# A nanobody against a petrobactin-like siderophore synthesis protein

Target, a petrobactin-like siderophore synthesis protein: MTEEKAITLLYDILEKHLNLPAIDAFHKEARLNEDLCMDSVMILQLILHLEVDYGIEVPDDELAPNDFYTVSSLAQFISSVTKQSSIGDML

Starting nanobody, numbered sequentially like the target: QVQLVESGGGVVQPGRSLRLSCAASGFTSRLVIMGWYRQAPGKQRELVASILIFIDWTNYADSVKGRFTISRDNSKNTMYLQMNSLKPEDTAVYYCAKWGEETGTVEIDYWGQGTQVTVSS

All structures and binding outcomes described here were computed, and none was measured in an experiment.

## The binder's loops along the target's S40–V52 stretch

The first mutant was T58N+V106H. Binder T58 had only grazed target S40, while V106, in CDR3, had rested on target L44, Q45 and L48. The pair tended to worsen predicted binding, so the start remained the working design. No reliable pose emerged, but polar histidine may have suited the two leucines less well than valine.

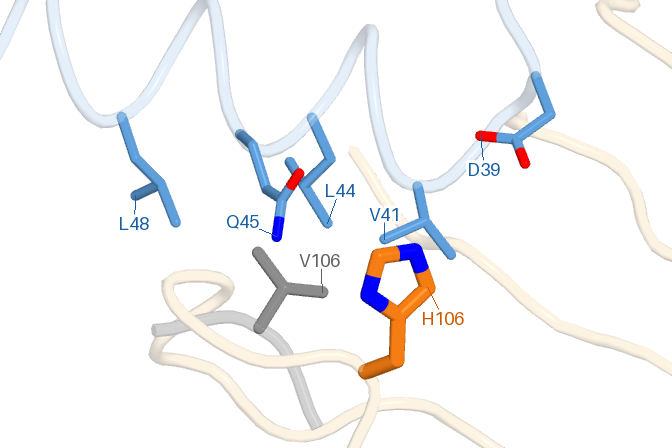
V106H laid onto the earlier design's pose, with the old side chain gray, the new one orange and target residues, including L44, Q45 and L48, blue. In every panel, a dashed line is a polar contact in that particular model; the description keeps to bonds found in a majority of the models.

L31F+I55F enlarged two aliphatic residues: L31 in CDR1 had touched target L44 and I47, and I55 in CDR2 had touched target P65 and F68. The computed verdict was strongly unfavorable. The mutant could not be placed with confidence, so crowding by one or both rigid rings was only a possible explanation.

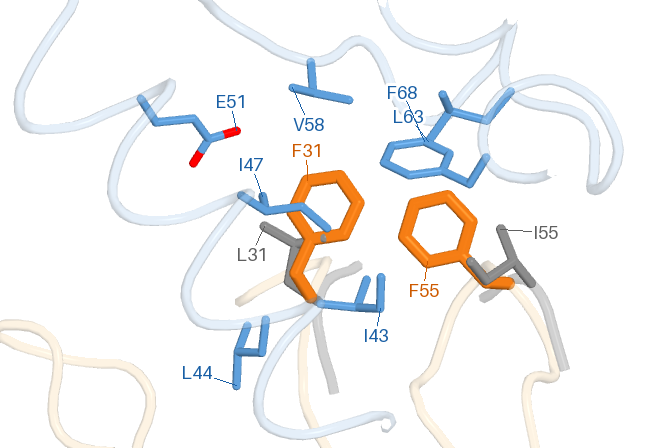
L31F+I55F near target L44, I47, L63 and F68.

In I51L+N59L, binder I51 had merely brushed target S40, whereas N59 had lain against target D39 and hydrogen-bonded to the side chain and backbone of S40. This was modelled as an affinity-reducing change. The pose was uncertain, but leucine's side chain cannot form hydrogen bonds, a plausible cost at position 59.

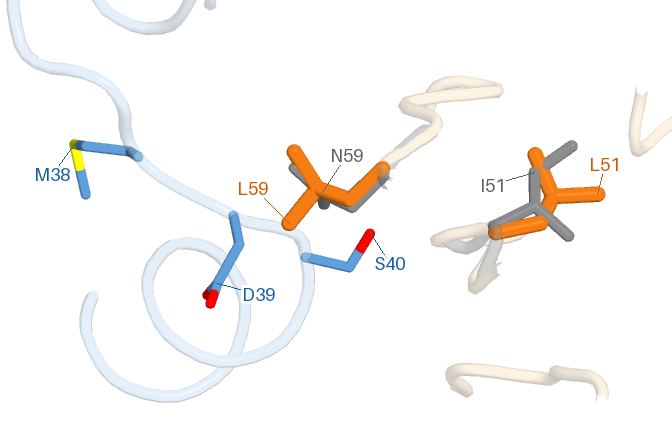
I51L+N59L laid onto the earlier design's pose, beside target M38, D39 and S40.

F54I+W57F trimmed two CDR2 aromatics. F54 had contacted target D60 and L63. W57 had spread over target L32, N33, M38, D39, S40, I43 and F68, hydrogen-bonding to the M38 backbone and, through its own backbone, to S40. Here predicted binding held about steady, and the mutations were not kept. I54 retained both partners, while F57 kept target N33, D39, S40 and I43 but lost the M38 bond. Smaller hydrophobic residues apparently covered enough of this surface.

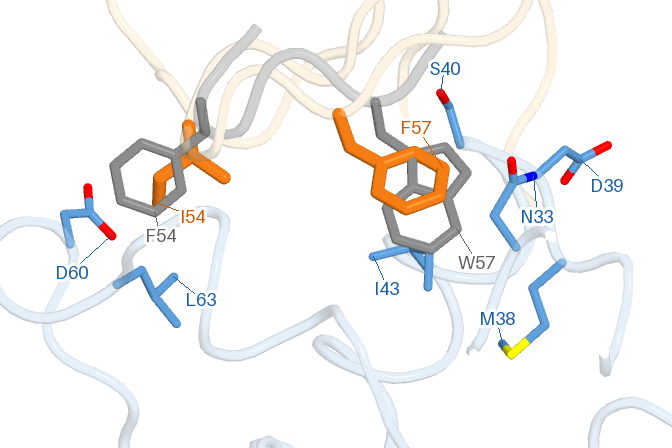
F54I+W57F with target N33, S40, I43, D60 and L63.

Next came L31V+I33D, where L31 had leaned on target L44 and I47, and I33 on target S40, V41 and L44. The combination tended to weaken modelled binding severely. No dependable pose was found. Burying aspartate against a largely nonpolar helix face would be costly, although the shorter valine may also have contributed.

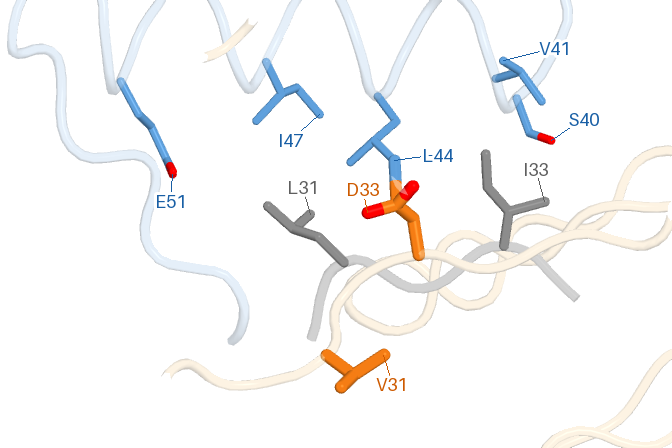
L31V+I33D facing target S40, V41, L44 and I47.

I55W+T105Y replaced I55, which had sat against target P65 and F68, and T105, which had scarcely reached target L48. The prediction was strongly unfavorable. The new contacts could not be assigned. Both mutants with an aromatic residue at 55 had fared badly, hinting at limited room there, though neither isolated that mutation.

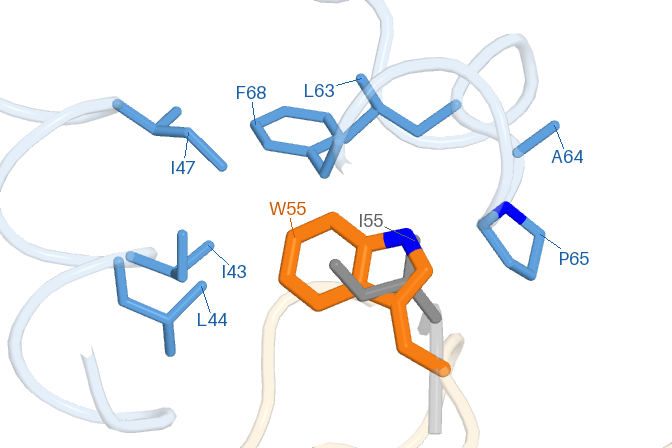
I55W among target L63, A64, P65 and F68.

## CDR2 and the target's loop residues L32 to D39

I51L+W57H altered I51, at the fringe of target S40, and W57, which had reached from the target's loop to I43 and F68. The change was predicted to reduce affinity. No trustworthy pose resulted, and because I51L had appeared in another weaker mutant, histidine could not be singled out.

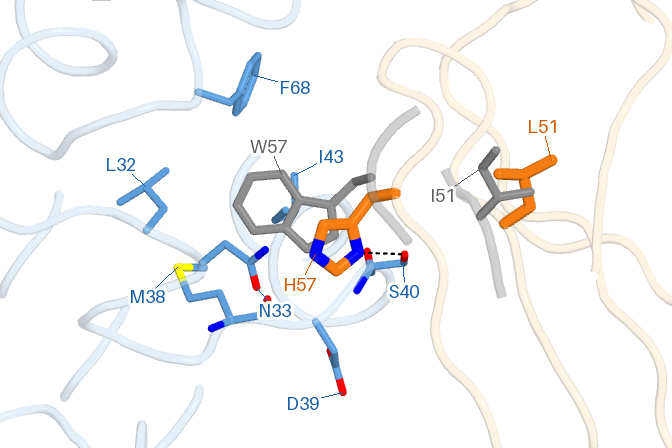
I51L+W57H beside target L32, N33, M38 and S40.

W57N+E101Y exchanged the same broadly packed tryptophan along with E101, which had touched target L48 and lain near the like-charged target E51. Here computed binding stayed about level, and the start remained the working design. N57 gave up the packing but hydrogen-bonded to target S40, and Y101 lay on target L44 and L48. Binder R30 gained hydrogen bonds to target D60 and L63. These gains, with relief of charge repulsion, may have offset the missing ring.

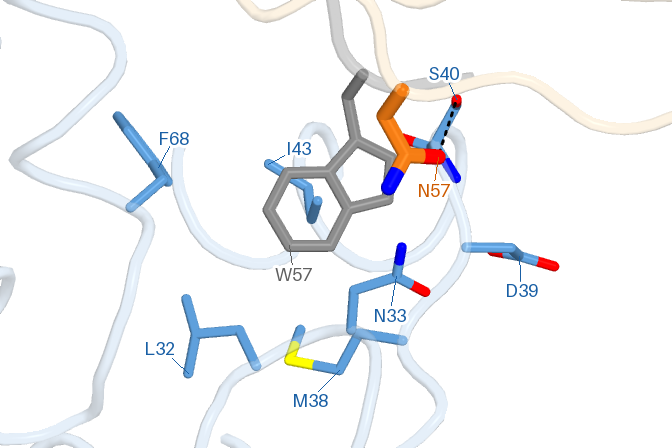
W57N with target M38, D39, S40 and I43.

F54N+W57L removed the rings that had covered target D60 and L63 and the surface around target S40, respectively. Together they tended to worsen predicted binding. The pose was unresolved, but a polar residue beside target L63 and a smaller one at 57 probably sacrificed packing without compensation.

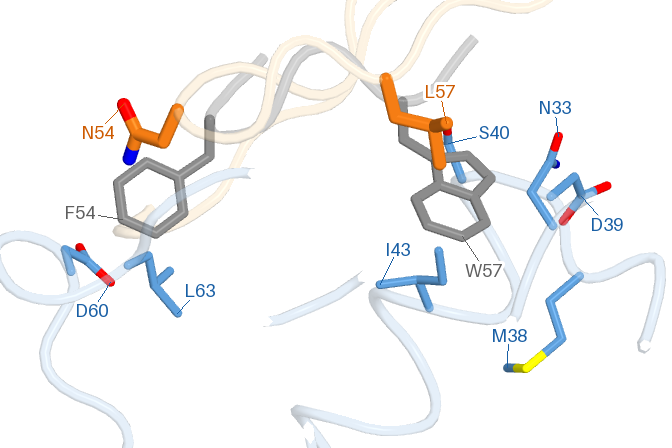
F54N+W57L near target S40, I43, D60 and L63.

## The surface from target L44 to L63

In L31R+G104T, L31 had rested on target L44 and I47, while G104 had made no lasting contact. The computed call was favorable, and this mutant became the working design. R31 formed salt bridges with target E51 and D60 and a hydrogen bond to the V58 backbone, while binder R30 lost its bridge to D60. T104 met target L48, H49 and V52, and its backbone bonded to Q45. Charge pairing, added CDR3 packing or both could have explained the gain.

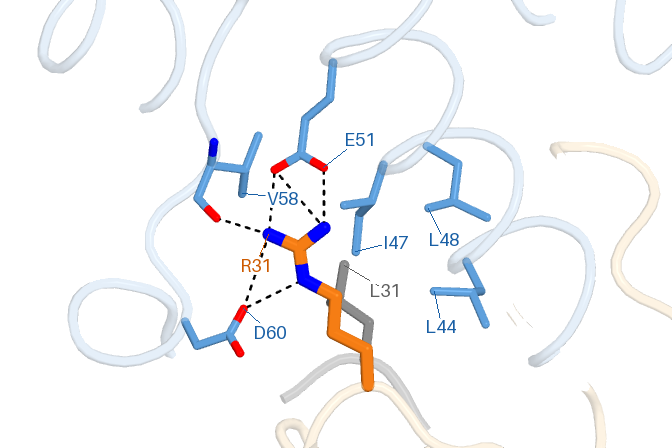
L31R with target L44, I47, E51, V58 and D60.

I33V+F54I followed on that background, where I33 had touched target S40, V41 and L44, and F54 had touched target I47 and L63. It was modelled as a strongly affinity-enhancing change, and both mutations were carried forward. V33 kept the same partners, I54 met target D60 and L63, and neighboring I55 gained target L63, A64 and P65. Less bulk may have let CDR2 settle closer, though neither mutation was tested alone.

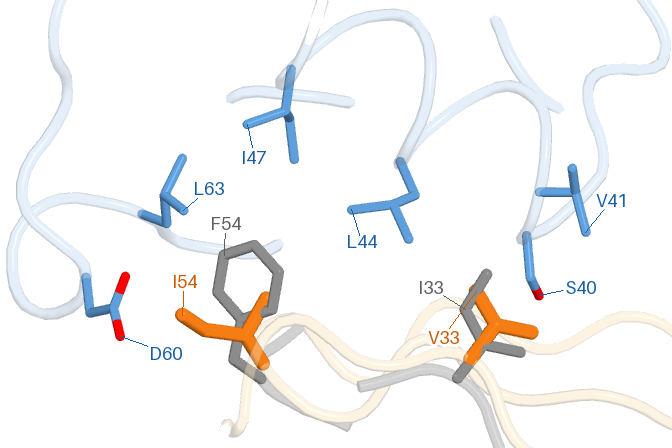
I33V+F54I against target V41, L44, D60 and L63.

## The CDR2 and CDR3 sides of the site

W57M+T104P changed both loops. W57 had covered target L32, N33, S40, I43 and F68 and bonded to the M38 backbone; T104 had touched target L48 and H49 and bonded to Q45. Here predicted binding fell. M57 held target N33, D39, I43 and the backbone bond to S40, but lost L32, F68 and the M38 bond. P104 packed against target L48, H49 and V52 without the Q45 bond. The smaller footprint at 57 was one plausible cause, and proline's rigidity another.

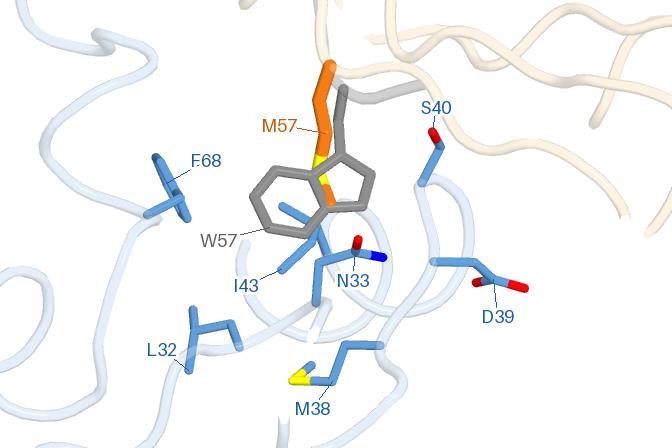
W57M beside target N33, D39, I43 and F68.

In L52F+I55V, L52 had contacted target I43 and L44, and I55 had spanned target L63, A64, P65 and F68. The pair tended to leave modelled binding alone and was not adopted. F52 added target S40 and I47, while V55 let go of target P65, so gain and loss may have cancelled.

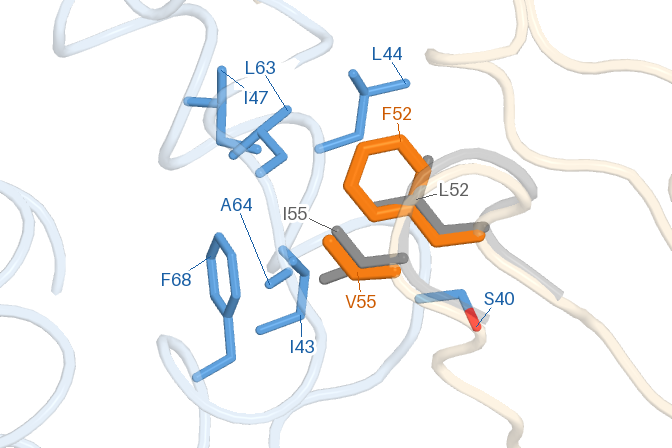
L52F+I55V among target I43, I47, L63 and F68.

R31L+W57L replaced the arginine that had paired with target E51 and D60 and the tryptophan that had covered the target's loop. The prediction was strongly unfavorable. L31 returned to target L44 and I47, and L57 kept only target I43 and the backbone bond to S40. Losing salt bridges and broad packing together probably accounted for the size of the drop.

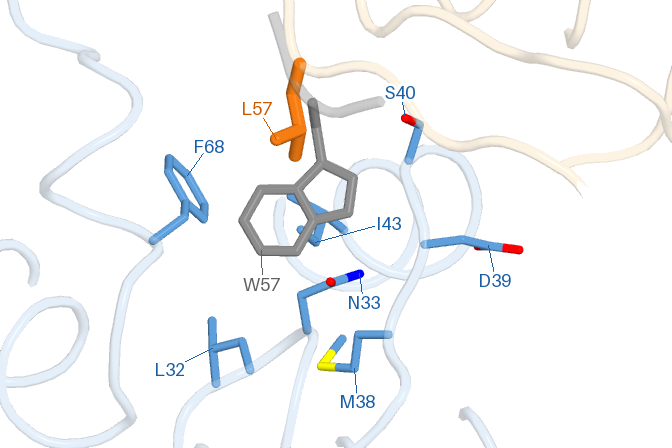
W57L near target L32, M38, S40 and I43.

W99Y+T103G lay within CDR3, where W99 had touched target V41 and T103 had skimmed target L48. The change was predicted to enhance affinity and gave the new working design. Y99 still met V41, and G103 only brushed target L48 and V52. Elsewhere, binder R31 gained target L44 and I47, binder E101 gained L44, and T104 lost its bond to target Q45. The local contacts did not explain the improvement, though a slimmer, more flexible loop may have seated better.

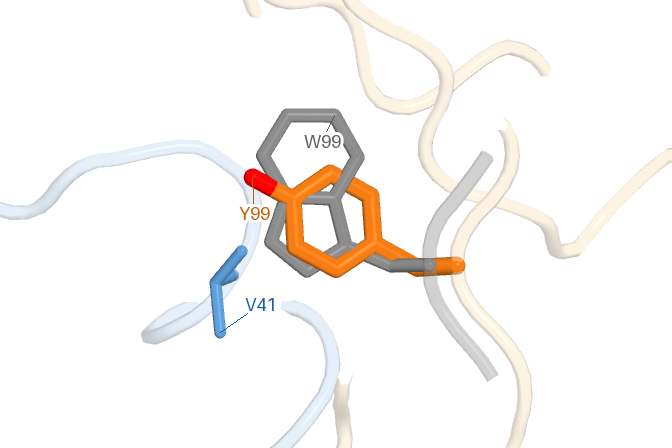
W99Y next to target V41.

L52S+W57E put polar residues where L52 had touched target I43 and L44 and W57 had reached target L32, N33, S40, I43 and F68. Here computed binding dropped sharply. S52 hardly reached target S40, E57 made only a hydrogen bond to target N33, and binder S50 lost its bond to S40. The pair likely stripped away hydrophobic cover, and glutamate may also have been repelled by target D39.

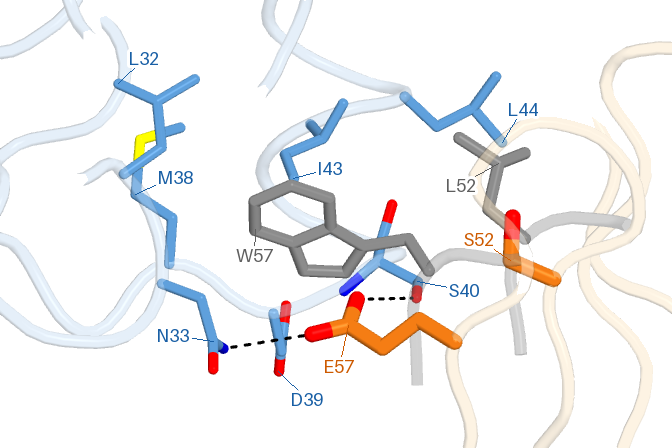
L52S+W57E with target N33, D39, S40, I43 and L44.

## CDR1 at target E51 and CDR2 at target S40

R31W+W57I again replaced the tryptophan on the target's loop, along with R31, which had lain on target L44 and I47, paired with E51 and bonded to the V58 backbone. The mutant tended to bind far more weakly in the prediction. W31 packed widely, from target L44 to L63, while binder R30 took up the polar contacts. I57 kept target I43, F68 and the S40 bond. Extra packing at 31 apparently could not replace what arginine and the larger residue at 57 had supplied.

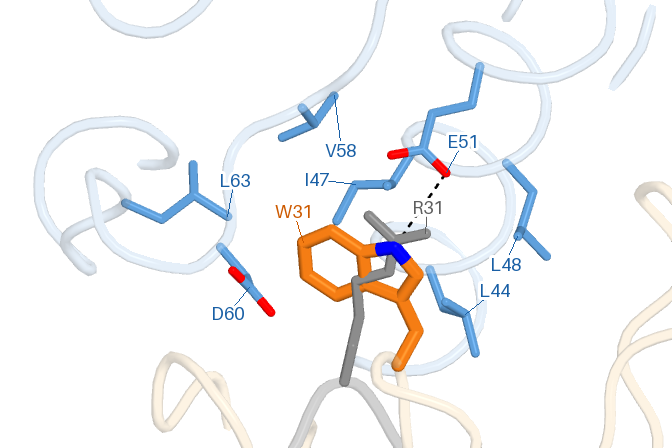
R31W among target L44, I47, E51, D60 and L63.

R31Y+N59V changed the arginine bridging to target E51 and the asparagine hydrogen-bonded to target S40. The computed call was strongly unfavorable. Y31 touched target L44 and I47 but offered E51 a hydrogen bond in place of a salt bridge, and V59 kept only target D39. Weaker polar anchoring at both sites was the likely reason.

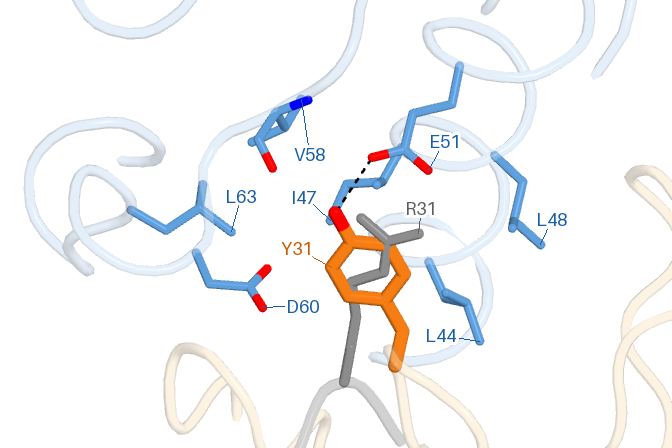
R31Y facing target L44, I47 and E51.

## The interface as a whole

The best design of the series carried L31R+I33V+F54I+W99Y+T103G+G104T. It ranked far above the start in predicted binding, and its interface was modelled with confidence.

Final sequence: QVQLVESGGGVVQPGRSLRLSCAASGFTSRRVVMGWYRQAPGKQRELVASILIIIDWTNYADSVKGRFTISRDNSKNTMYLQMNSLKPEDTAVYYCAKYGEEGTTVEIDYWGQGTQVTVSS

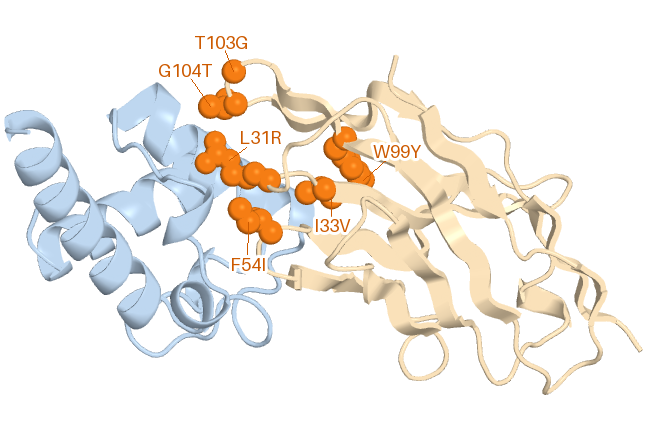
The final complex, with the target pale blue, the binder pale orange and the side chains that differ from the start as orange spheres.

Because mutations came in pairs, preferences at single positions remained inferences. The predictions favored a hydrophobic center flanked by polar anchors. On one side, binder R31 laid its aliphatic stem on target L44 and I47 and engaged E51 and the V58 backbone. On the other, binder S50, N59 and the W57 backbone hydrogen-bonded to target S40, while the tryptophan ring covered target L32, N33, I43 and F68. Phenylalanine or asparagine at 57 broke even, each alongside another mutation.

Between the anchors, the predictions favored compact aliphatic residues: V33 on target V41 and L44, and I54 and I55 on the surface from target D60 to F68. Position 52 accepted leucine or, with V55, phenylalanine. CDR3 did best with Y99, G103, T104 and V106 along the target's helical face from V41 to V52.

The predictions disfavored mutants with aromatic bulk at 31 or 55, a negative charge at 33 or 57, small polar residues at 52 or 54, histidine at 57 or 106, or aliphatic replacements for W57 and N59.